# A minibinder for a Clostridium GntR regulator

The target is a GntR family transcriptional regulator from Clostridium.

Target sequence: MNEFTIKKNKSYYEQAYHSIKKMIFDGIFENGEFICETKIAQQFNTSRSPVREAIRTLEMEGLLIKEGRKFKVYEPTKEDMQQIFECKQGLEFMTVKLATERASDKELNEIQQALKEVEDKIKETDYQLSNDVILMNIKFHDLILKYSKNTRIKNQLDNLKSLVYFYRIITLSEKDRFREIYEQHVEIFNFMKKRDAKRSAEMMFYHIQCDMDHVKMLIEK

Starting minibinder: MSLYQNGMQYYDLIETAKEKGIDEKKALKIIQPYLDLILEALKTGDPDIVKKEDYDEVLKQLQ

Backbone model:
Amino acid sequence: MNEFTIKKNKSYYEQAYHSIKKMIFDGIFENGEFICETKIAQQFNTSRSPVREAIRTLEMEGLLIKEGRKFKVYEPTKEDMQQIFECKQGLEFMTVKLATERASDKELNEIQQALKEVEDKIKETDYQLSNDVILMNIKFHDLILKYSKNTRIKNQLDNLKSLVYFYRIITLSEKDRFREIYEQHVEIFNFMKKRDAKRSAEMMFYHIQCDMDHVKMLIEK
Amino acid sequence: MSLYQNGMQYYDLIETAKEKGIDEKKALKIIQPYLDLILEALKTGDPDIVKKEDYDEVLKQLQ
Repeated sequence: MNEFTIKKNKSYYEQAYHSIKKMIFDGIFENGEFICETKIAQQFNTSRSPVREAIRTLEMEGLLIKEGRKFKVYEPTKEDMQQIFECKQGLEFMTVKLATERASDKELNEIQQALKEVEDKIKETDYQLSNDVILMNIKFHDLILKYSKNTRIKNQLDNLKSLVYFYRIITLSEKDRFREIYEQHVEIFNFMKKRDAKRSAEMMFYHIQCDMDHVKMLIEK
Repeated sequence: MSLYQNGMQYYDLIETAKEKGIDEKKALKIIQPYLDLILEALKTGDPDIVKKEDYDEVLKQLQ
């Protein structure tokens, strides 16, 4: 055996992935429309395998949802959003508990610095939302997850990451809720600094409950 | 286009900038006008304020 083959399916997979994603973003596939794997493969003049893999990647990213044996363009329902937040609550309760127990003082200082960056931005802009604020807010949760030192929880929370961006735009866009988010993050960290794992985790659970209640209120309107 | 899809496009732009290795500060400047459109859509309740051309333009600027 003198040769090995570079896998051509990866290139077809990447083309299928980007093409389907663009079709969703362009509105060629409408919300709730079922995606036909065979029809797409015919349209792309390719086999079903790279199309199936692209569809599964798009489902993991939150653009498609599996319904039975079929996939459709995902649009969150109020009930599905509630179930997602319930999962997030339980998982992040544990990330804070574990990070409070496991993070070094140096690692806690990194979390404190992330809060300081948000505080500085709030003082500069009076709670005006920007890309920086969204990323800094997500960083607070990401550092806690990292310093929980539990990769199994990380893998589960990573599946919800695209949704986190969506709801953070919603929650941080309201000045009163933005202020509450910052104040709640500071309170969570204060319990972490005291190494009070129980109270830090309870505060995180309450914080995510407030996020869920806020998002539900806006979706209902 | 729905607000959820607008948010997914925003997430895609952020991740694309990271994948291409674009300086974060530069990338965020390029993406900021897209976020501003999403915020207007959210305030008015009209997700059609964010158009596909807006996403395409930002994606193009991310090289």

All structures and outcomes here are computational predictions, not measurements.

## Contacts across the binder's helices

The first mutant was Y4->L + M8->F + L28->V. Binder Y4 had hydrogen-bonded to the target's G62 backbone and rested against Y74, P76 and F166. M8 had touched target G62, L63 and S162, and L28 had met N131, D132 and L135. Computed binding fell sharply. No reliable complex emerged, so the cause could not be located.

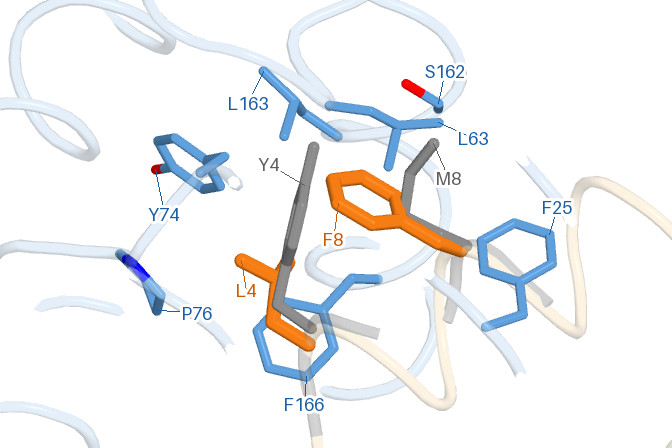
Y4->L and M8->F near target L63, Y74, P76 and F166, with old side chains gray, new ones orange and target residues blue. Dashes in these pictures mark polar contacts in a single prediction; a bond that most other predictions lack is treated as absent in the text.

Next came Y4->I + D12->Q + Q32->N. Besides the Y4 contacts, this involved D12's salt bridge to target K21 and Q32's hydrogen bonds to target N131. The mutant was predicted to bind far worse, and its placement was uncertain. Losing an aromatic ring, a charge and some side-chain reach together may have been too much.

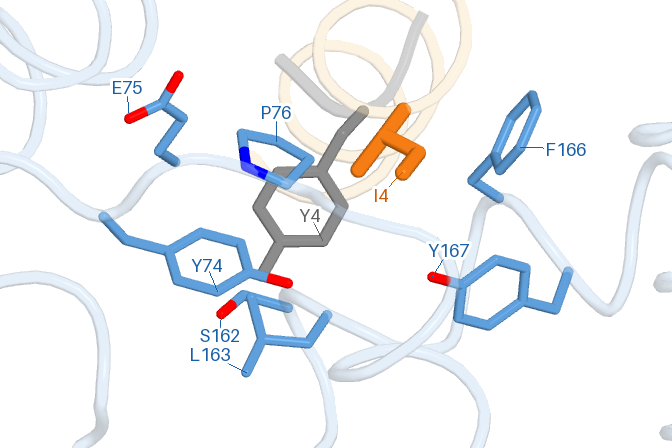
Y4->I near target Y74, P76, F166 and Y167.

E24->L + L42->F + Y55->N changed residues that had grazed target L135, packed against I170 and leaned on F25, respectively. It badly underperformed in silico. Without a dependable pose, there were no contacts to explain why.

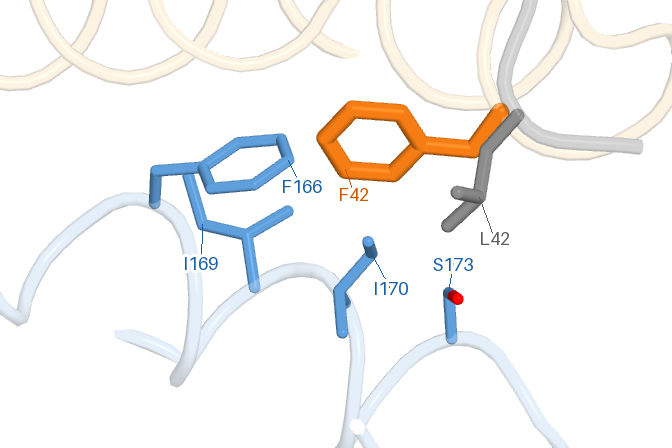
L42->F beside target F166, I169, I170 and S173.

In Y11->W + L35->A + D56->E, the original tyrosine had lain against target S162 and Y165, the leucine against S130, N131, I134 and I169, and the aspartate had paired with K22. This mutant was expected to be a much weaker binder and found no convincing pose. Alanine may have left a hydrophobic gap, though the other substitutions could equally have been responsible.

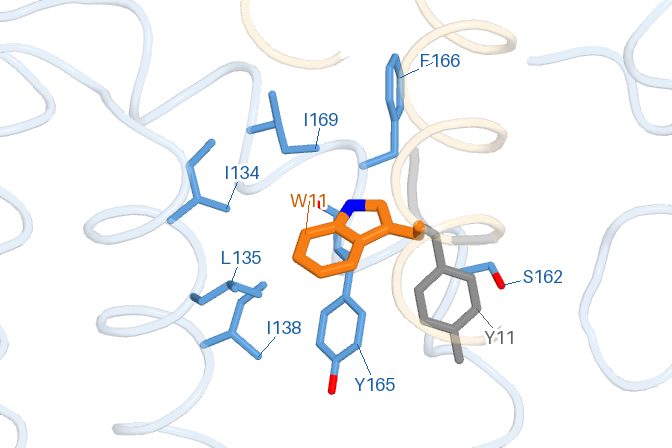
Y11->W near target S162, Y165 and F166.

## The target's N131 and its neighbors

Q32->D was tried alone. The glutamine had touched target S130 and hydrogen-bonded to both the backbone and side chain of N131. Computed binding went down. Aspartate kept the side-chain bond but lost the backbone bond and the S130 contact, perhaps because it was too short in this setting.

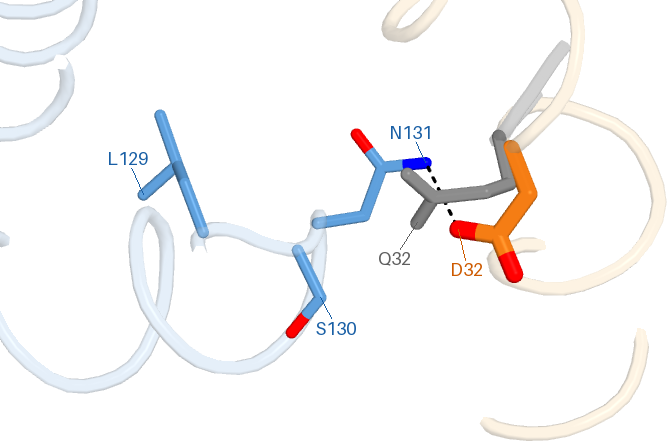
Q32->D beside target L129, S130 and N131.

K18->T + L35->K + L42->Y altered a faint contact with target Y165, the leucine seated among S130, N131, I134 and I169, and the contact with I170. Predicted binding was far worse, with no trustworthy complex. Burying a charged lysine near those isoleucines could be costly, but that effect was not isolated.

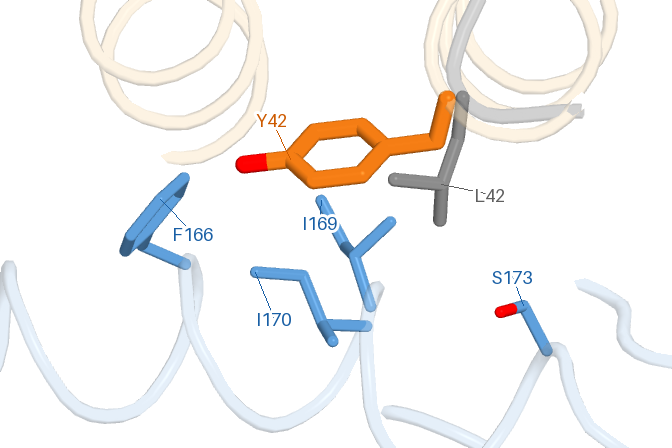
L42->Y, laid onto the earlier design's pose, near target F166, I169 and I170.

## Around the target's F25 and F166

M8->Q + D12->Y + L42->I replaced the methionine lying on target G62, L63 and S162, the aspartate contacting K21 and F25, and the leucine on I170. The mutant outperformed the starting design in silico and became the best design so far. Q8 now touched target F25, Y12 lay against K22 and F25, and I42 reached F166 as well as I170. Binder Y4 also shifted its hydrogen bond to the target's L163 backbone and picked up Y167. Better coverage of the target's aromatic rings plausibly outweighed the lost salt bridge, though no single substitution could take the credit.

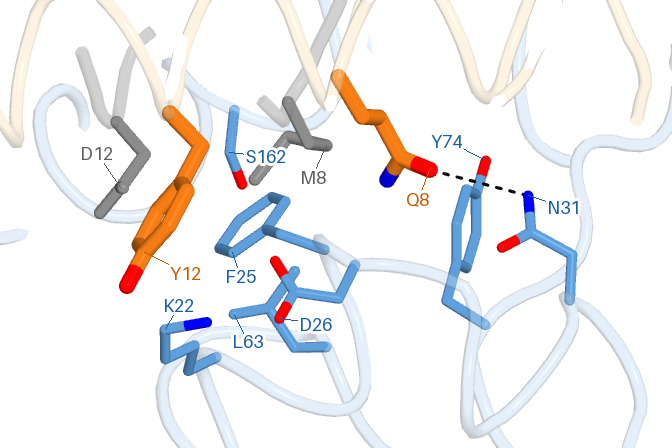
M8->Q and D12->Y near target K22, F25, L63 and S162.

That design then received M1->Q + Y4->L + Q32->K. M1 had only brushed target D26 and G27, whereas Y4 held its L163 bond and ring contacts, and Q32 gripped S130 and N131. The result was predicted to bind much more weakly. Q1 made no lasting contact, L4 lost target Y74 and L163, and K32 merely skimmed N131. The missing hydrogen bonds at positions 4 and 32 were likely causes.

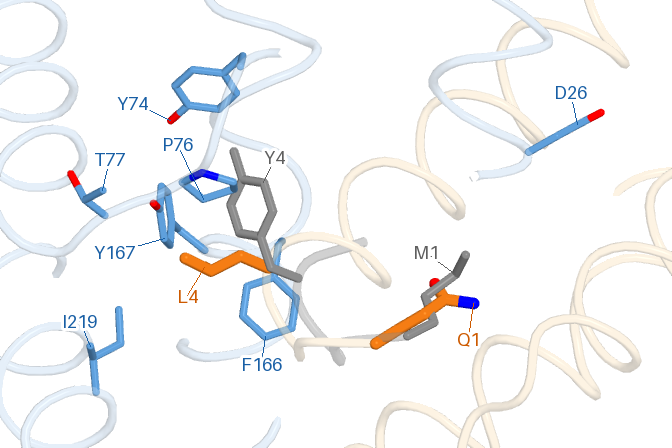
Y4->L and M1->Q with target D26, Y74, P76, F166 and Y167.

## The edges of the interface

V58->A trimmed a residue in the binder's third helix that had no consistent target contact. Computed binding was about the same, and the substitution was not kept. Alanine also stayed clear of the target, which probably explained the indifference, although binder I14 gained a contact with target L135.

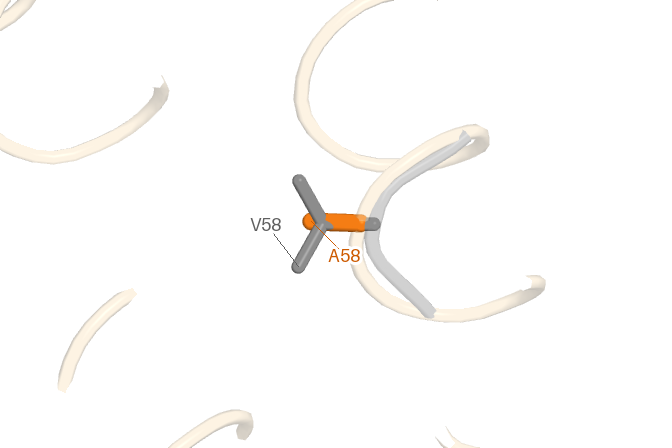
V58->A, with no target residue close enough to draw.

M1->Q on its own revisited the light touch on target D26 and G27. It performed on a par with the best design so far in silico and was set aside. Q1 did not settle on the target, and binder Q5 lost its hydrogen bond to target N31, suggesting that neither contact mattered much.

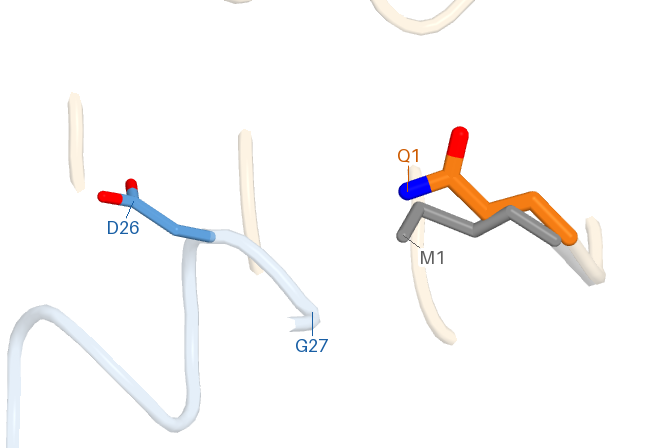
M1->Q near target D26 and G27.

L3->F + Q32->G + K52->R changed residues contacting target F166, the S130 and N131 pair, and the D26 backbone, respectively. Computed binding dropped steeply. F3 and R52 preserved their predecessors' contacts, but G32 hardly reached N131, and binder Y4 lost target L163 and Y167. Glycine was the natural suspect, since it has no side chain to hydrogen-bond with and tends to destabilize helices.

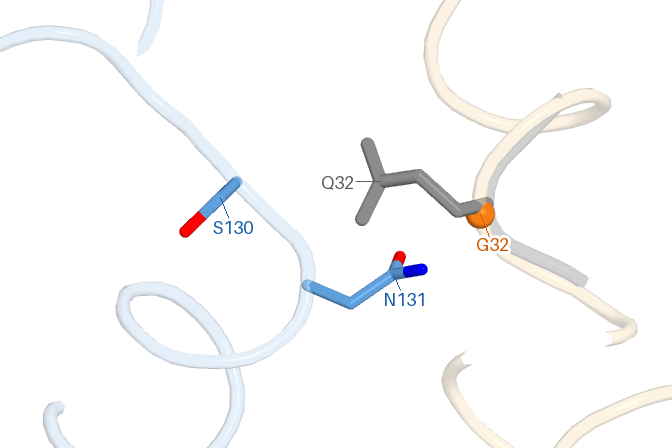
Q32->G beside target S130 and N131.

L59->F enlarged a residue that had just grazed target K22 and D26. The mutant was predicted to bind about as well and was not carried forward. Its ring did pack against K22, but this peripheral contact apparently added little.

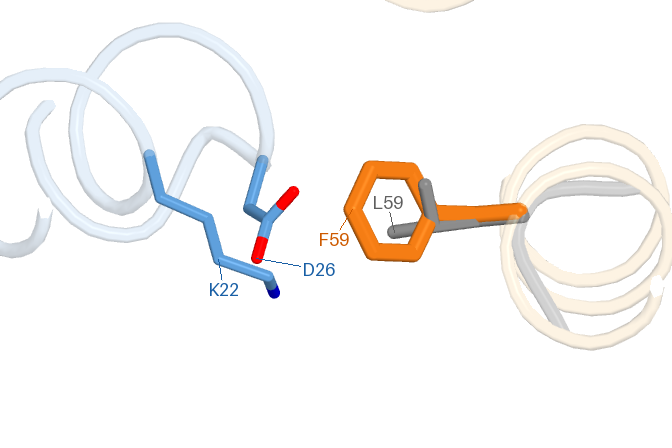
L59->F near target K22 and D26.

## The F25 and N131 patches

Y12->M replaced the tyrosine covering target K22 and F25. This was expected to be a far weaker binder. Methionine touched the same residues, yet binder I42 lost target F166 and I170, and Q5 lost its bond to N31. A broad, rigid ring may have steadied the whole binder in a way a flexible chain could not.

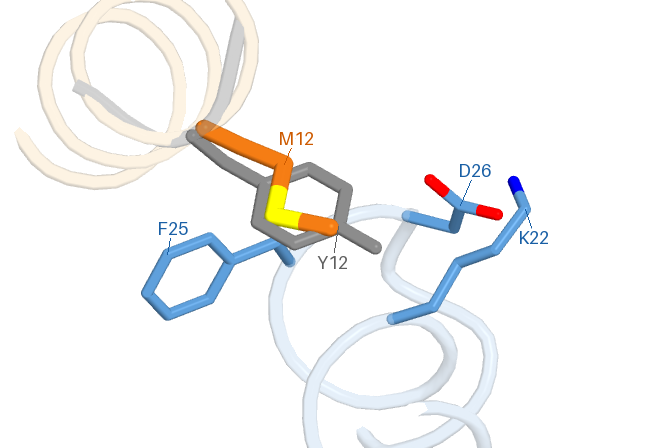
Y12->M against target K22, F25 and D26.

L28->N swapped a leucine that had packed against target N131 and L135 while bonding to N131 through its backbone. Computed binding went up, making this the best design so far. N28 hydrogen-bonded to N131 and touched D132, and a small amide probably suited these polar neighbors better. Binder I14 gained target L135 and Y165, and binder I31 settled against N131, while Q32 retained its bond to the N131 backbone but not to the side chain.

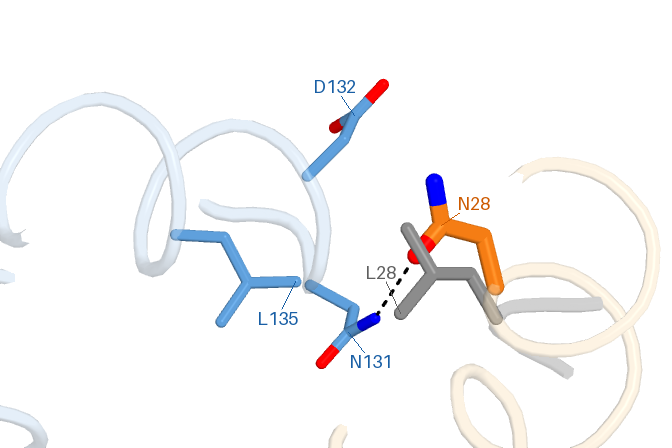
L28->N beside target N131, D132 and L135.

Q9->N + Y10->H + K20->N followed. Q9 had hydrogen-bonded to the target's F25 backbone, Y10 had bonded to N131 and packed against I134, Y165 and I169, and K20 had no regular partner. The mutant was predicted to bind worse. N9 lost the backbone bond, and H10 gained a bond to target Y165 but no longer touched I134. The smaller side chains may have filled the interface less well.

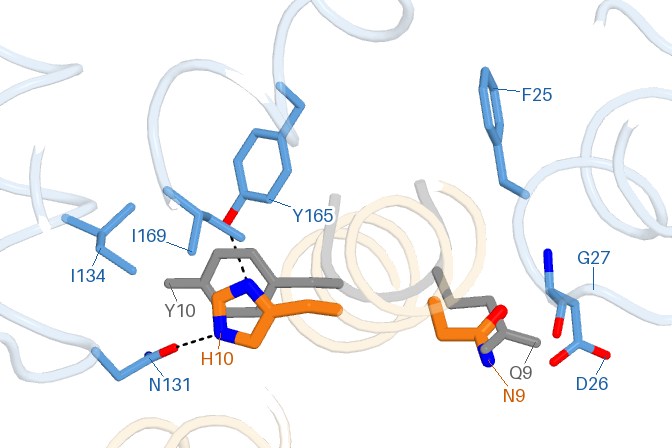
Y10->H and Q9->N with target F25, N131, I134, Y165 and I169.

I14->V + I22->V + Q32->D involved the isoleucine on target L135 and Y165, a binder loop residue without lasting target contacts, and the glutamine on S130 and N131. Predicted to bind more tightly, it took over as the best design so far. V14 touched the target only lightly, V22 remained apart, and binder L35 gained target L129. Unlike in the earlier Q32->D mutant, aspartate held the N131 backbone bond, perhaps because its neighbors had changed. The contacts did not clearly explain the gain.

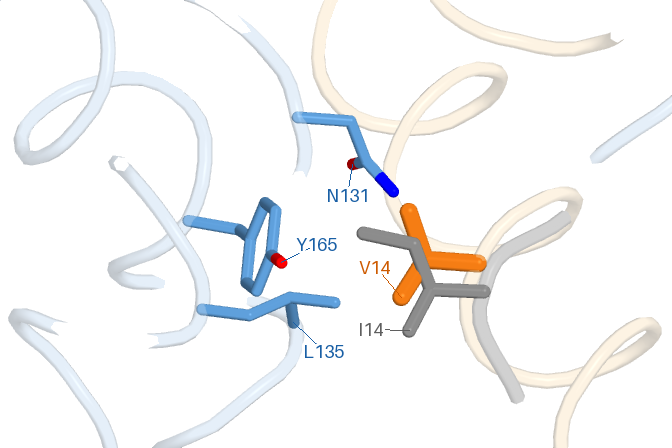
I14->V near target N131, L135 and Y165.

Q9->N alone shortened the side chain bonded to the target's F25 backbone. It underperformed by a wide margin in silico. N9 lost that bond, while binder L3 came off target F166 and Y4 lost L163 and Y167. Glutamine's extra reach may have helped seat the start of the first helix.

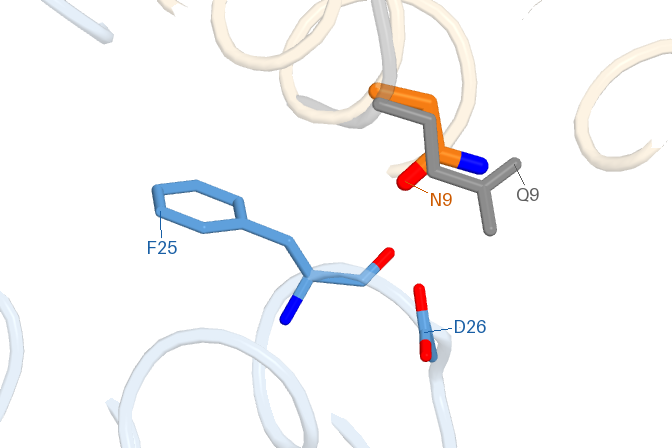
Q9->N beside target F25 and D26.

Q9->N + Y10->H + I38->L changed that same glutamine, the tyrosine spanning target N131, I134, Y165 and I169, and an isoleucine just brushing I169. Predicted binding was much weaker. N9 kept the F25 backbone bond this time and L38 packed against I169, but H10 again missed I134, and binder Y11 and L35 lost target K161 and L129, respectively. Keeping the bond at position 9 was evidently not enough, perhaps because the surrounding packing had loosened.

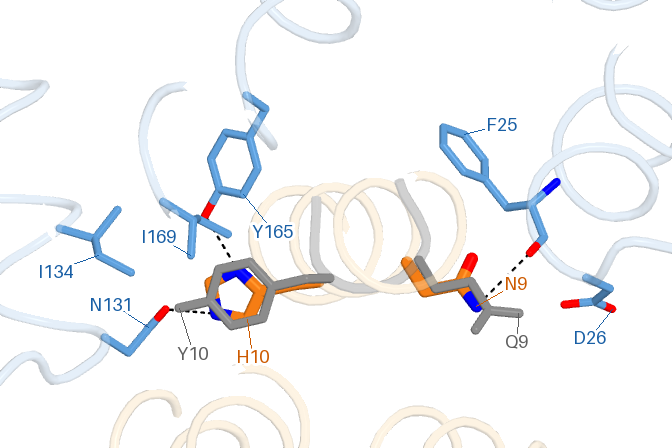
Y10->H and Q9->N near target F25, D26, N131, I134 and Y165.

## What this target wants

The best design overall carried M8->Q + D12->Y + I14->V + I22->V + L28->N + Q32->D + L42->I. It was predicted to bind far better than the starting design, with a confidently modelled interface.

Final sequence: MSLYQNGQQYYYLVETAKEKGVDEKKANKIIDPYLDLILEAIKTGDPDIVKKEDYDEVLKQLQ

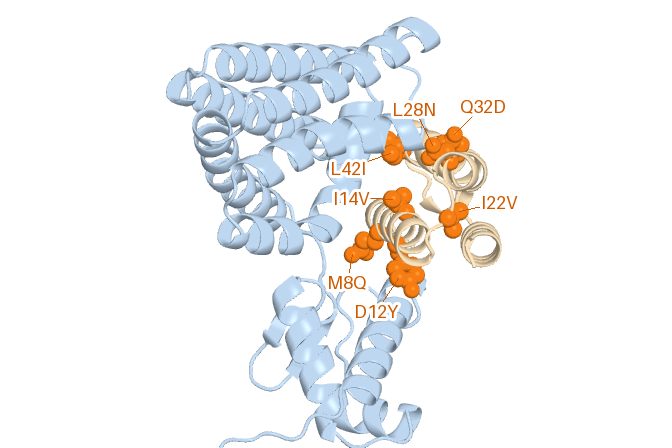
The final complex, with the target pale blue, the binder pale orange and side chains that differ from the start as orange spheres.

The predictions favor a tyrosine-rich first helix: Y4 against target Y74, P76, F166 and Y167 with a bond to the L163 backbone, Y10 across N131, I134, Y165 and I169, Y11 on S162 and Y165, and Y12 over K22 and F25. They also favor glutamine at position 9, reaching the target's F25 backbone. Single substitutions supported Y12 and Q9, while the other tyrosines were changed only in combinations.

On the second helix, the predictions favor polar partners for target N131: asparagine at 28 and a side chain at 32 that can bond to its backbone. Aliphatic residues at 35, 39 and 42 covered target L129, I134 and F166.

The predictions argue against methionine at 12 and asparagine at 9. More tentatively, they disfavor replacing the tyrosines at 4 and 10, lysine or glycine at 32, alanine or lysine at 35, and aromatic rings at 42. The substitutions tried singly at binder positions 1, 58 and 59 left computed binding essentially unchanged.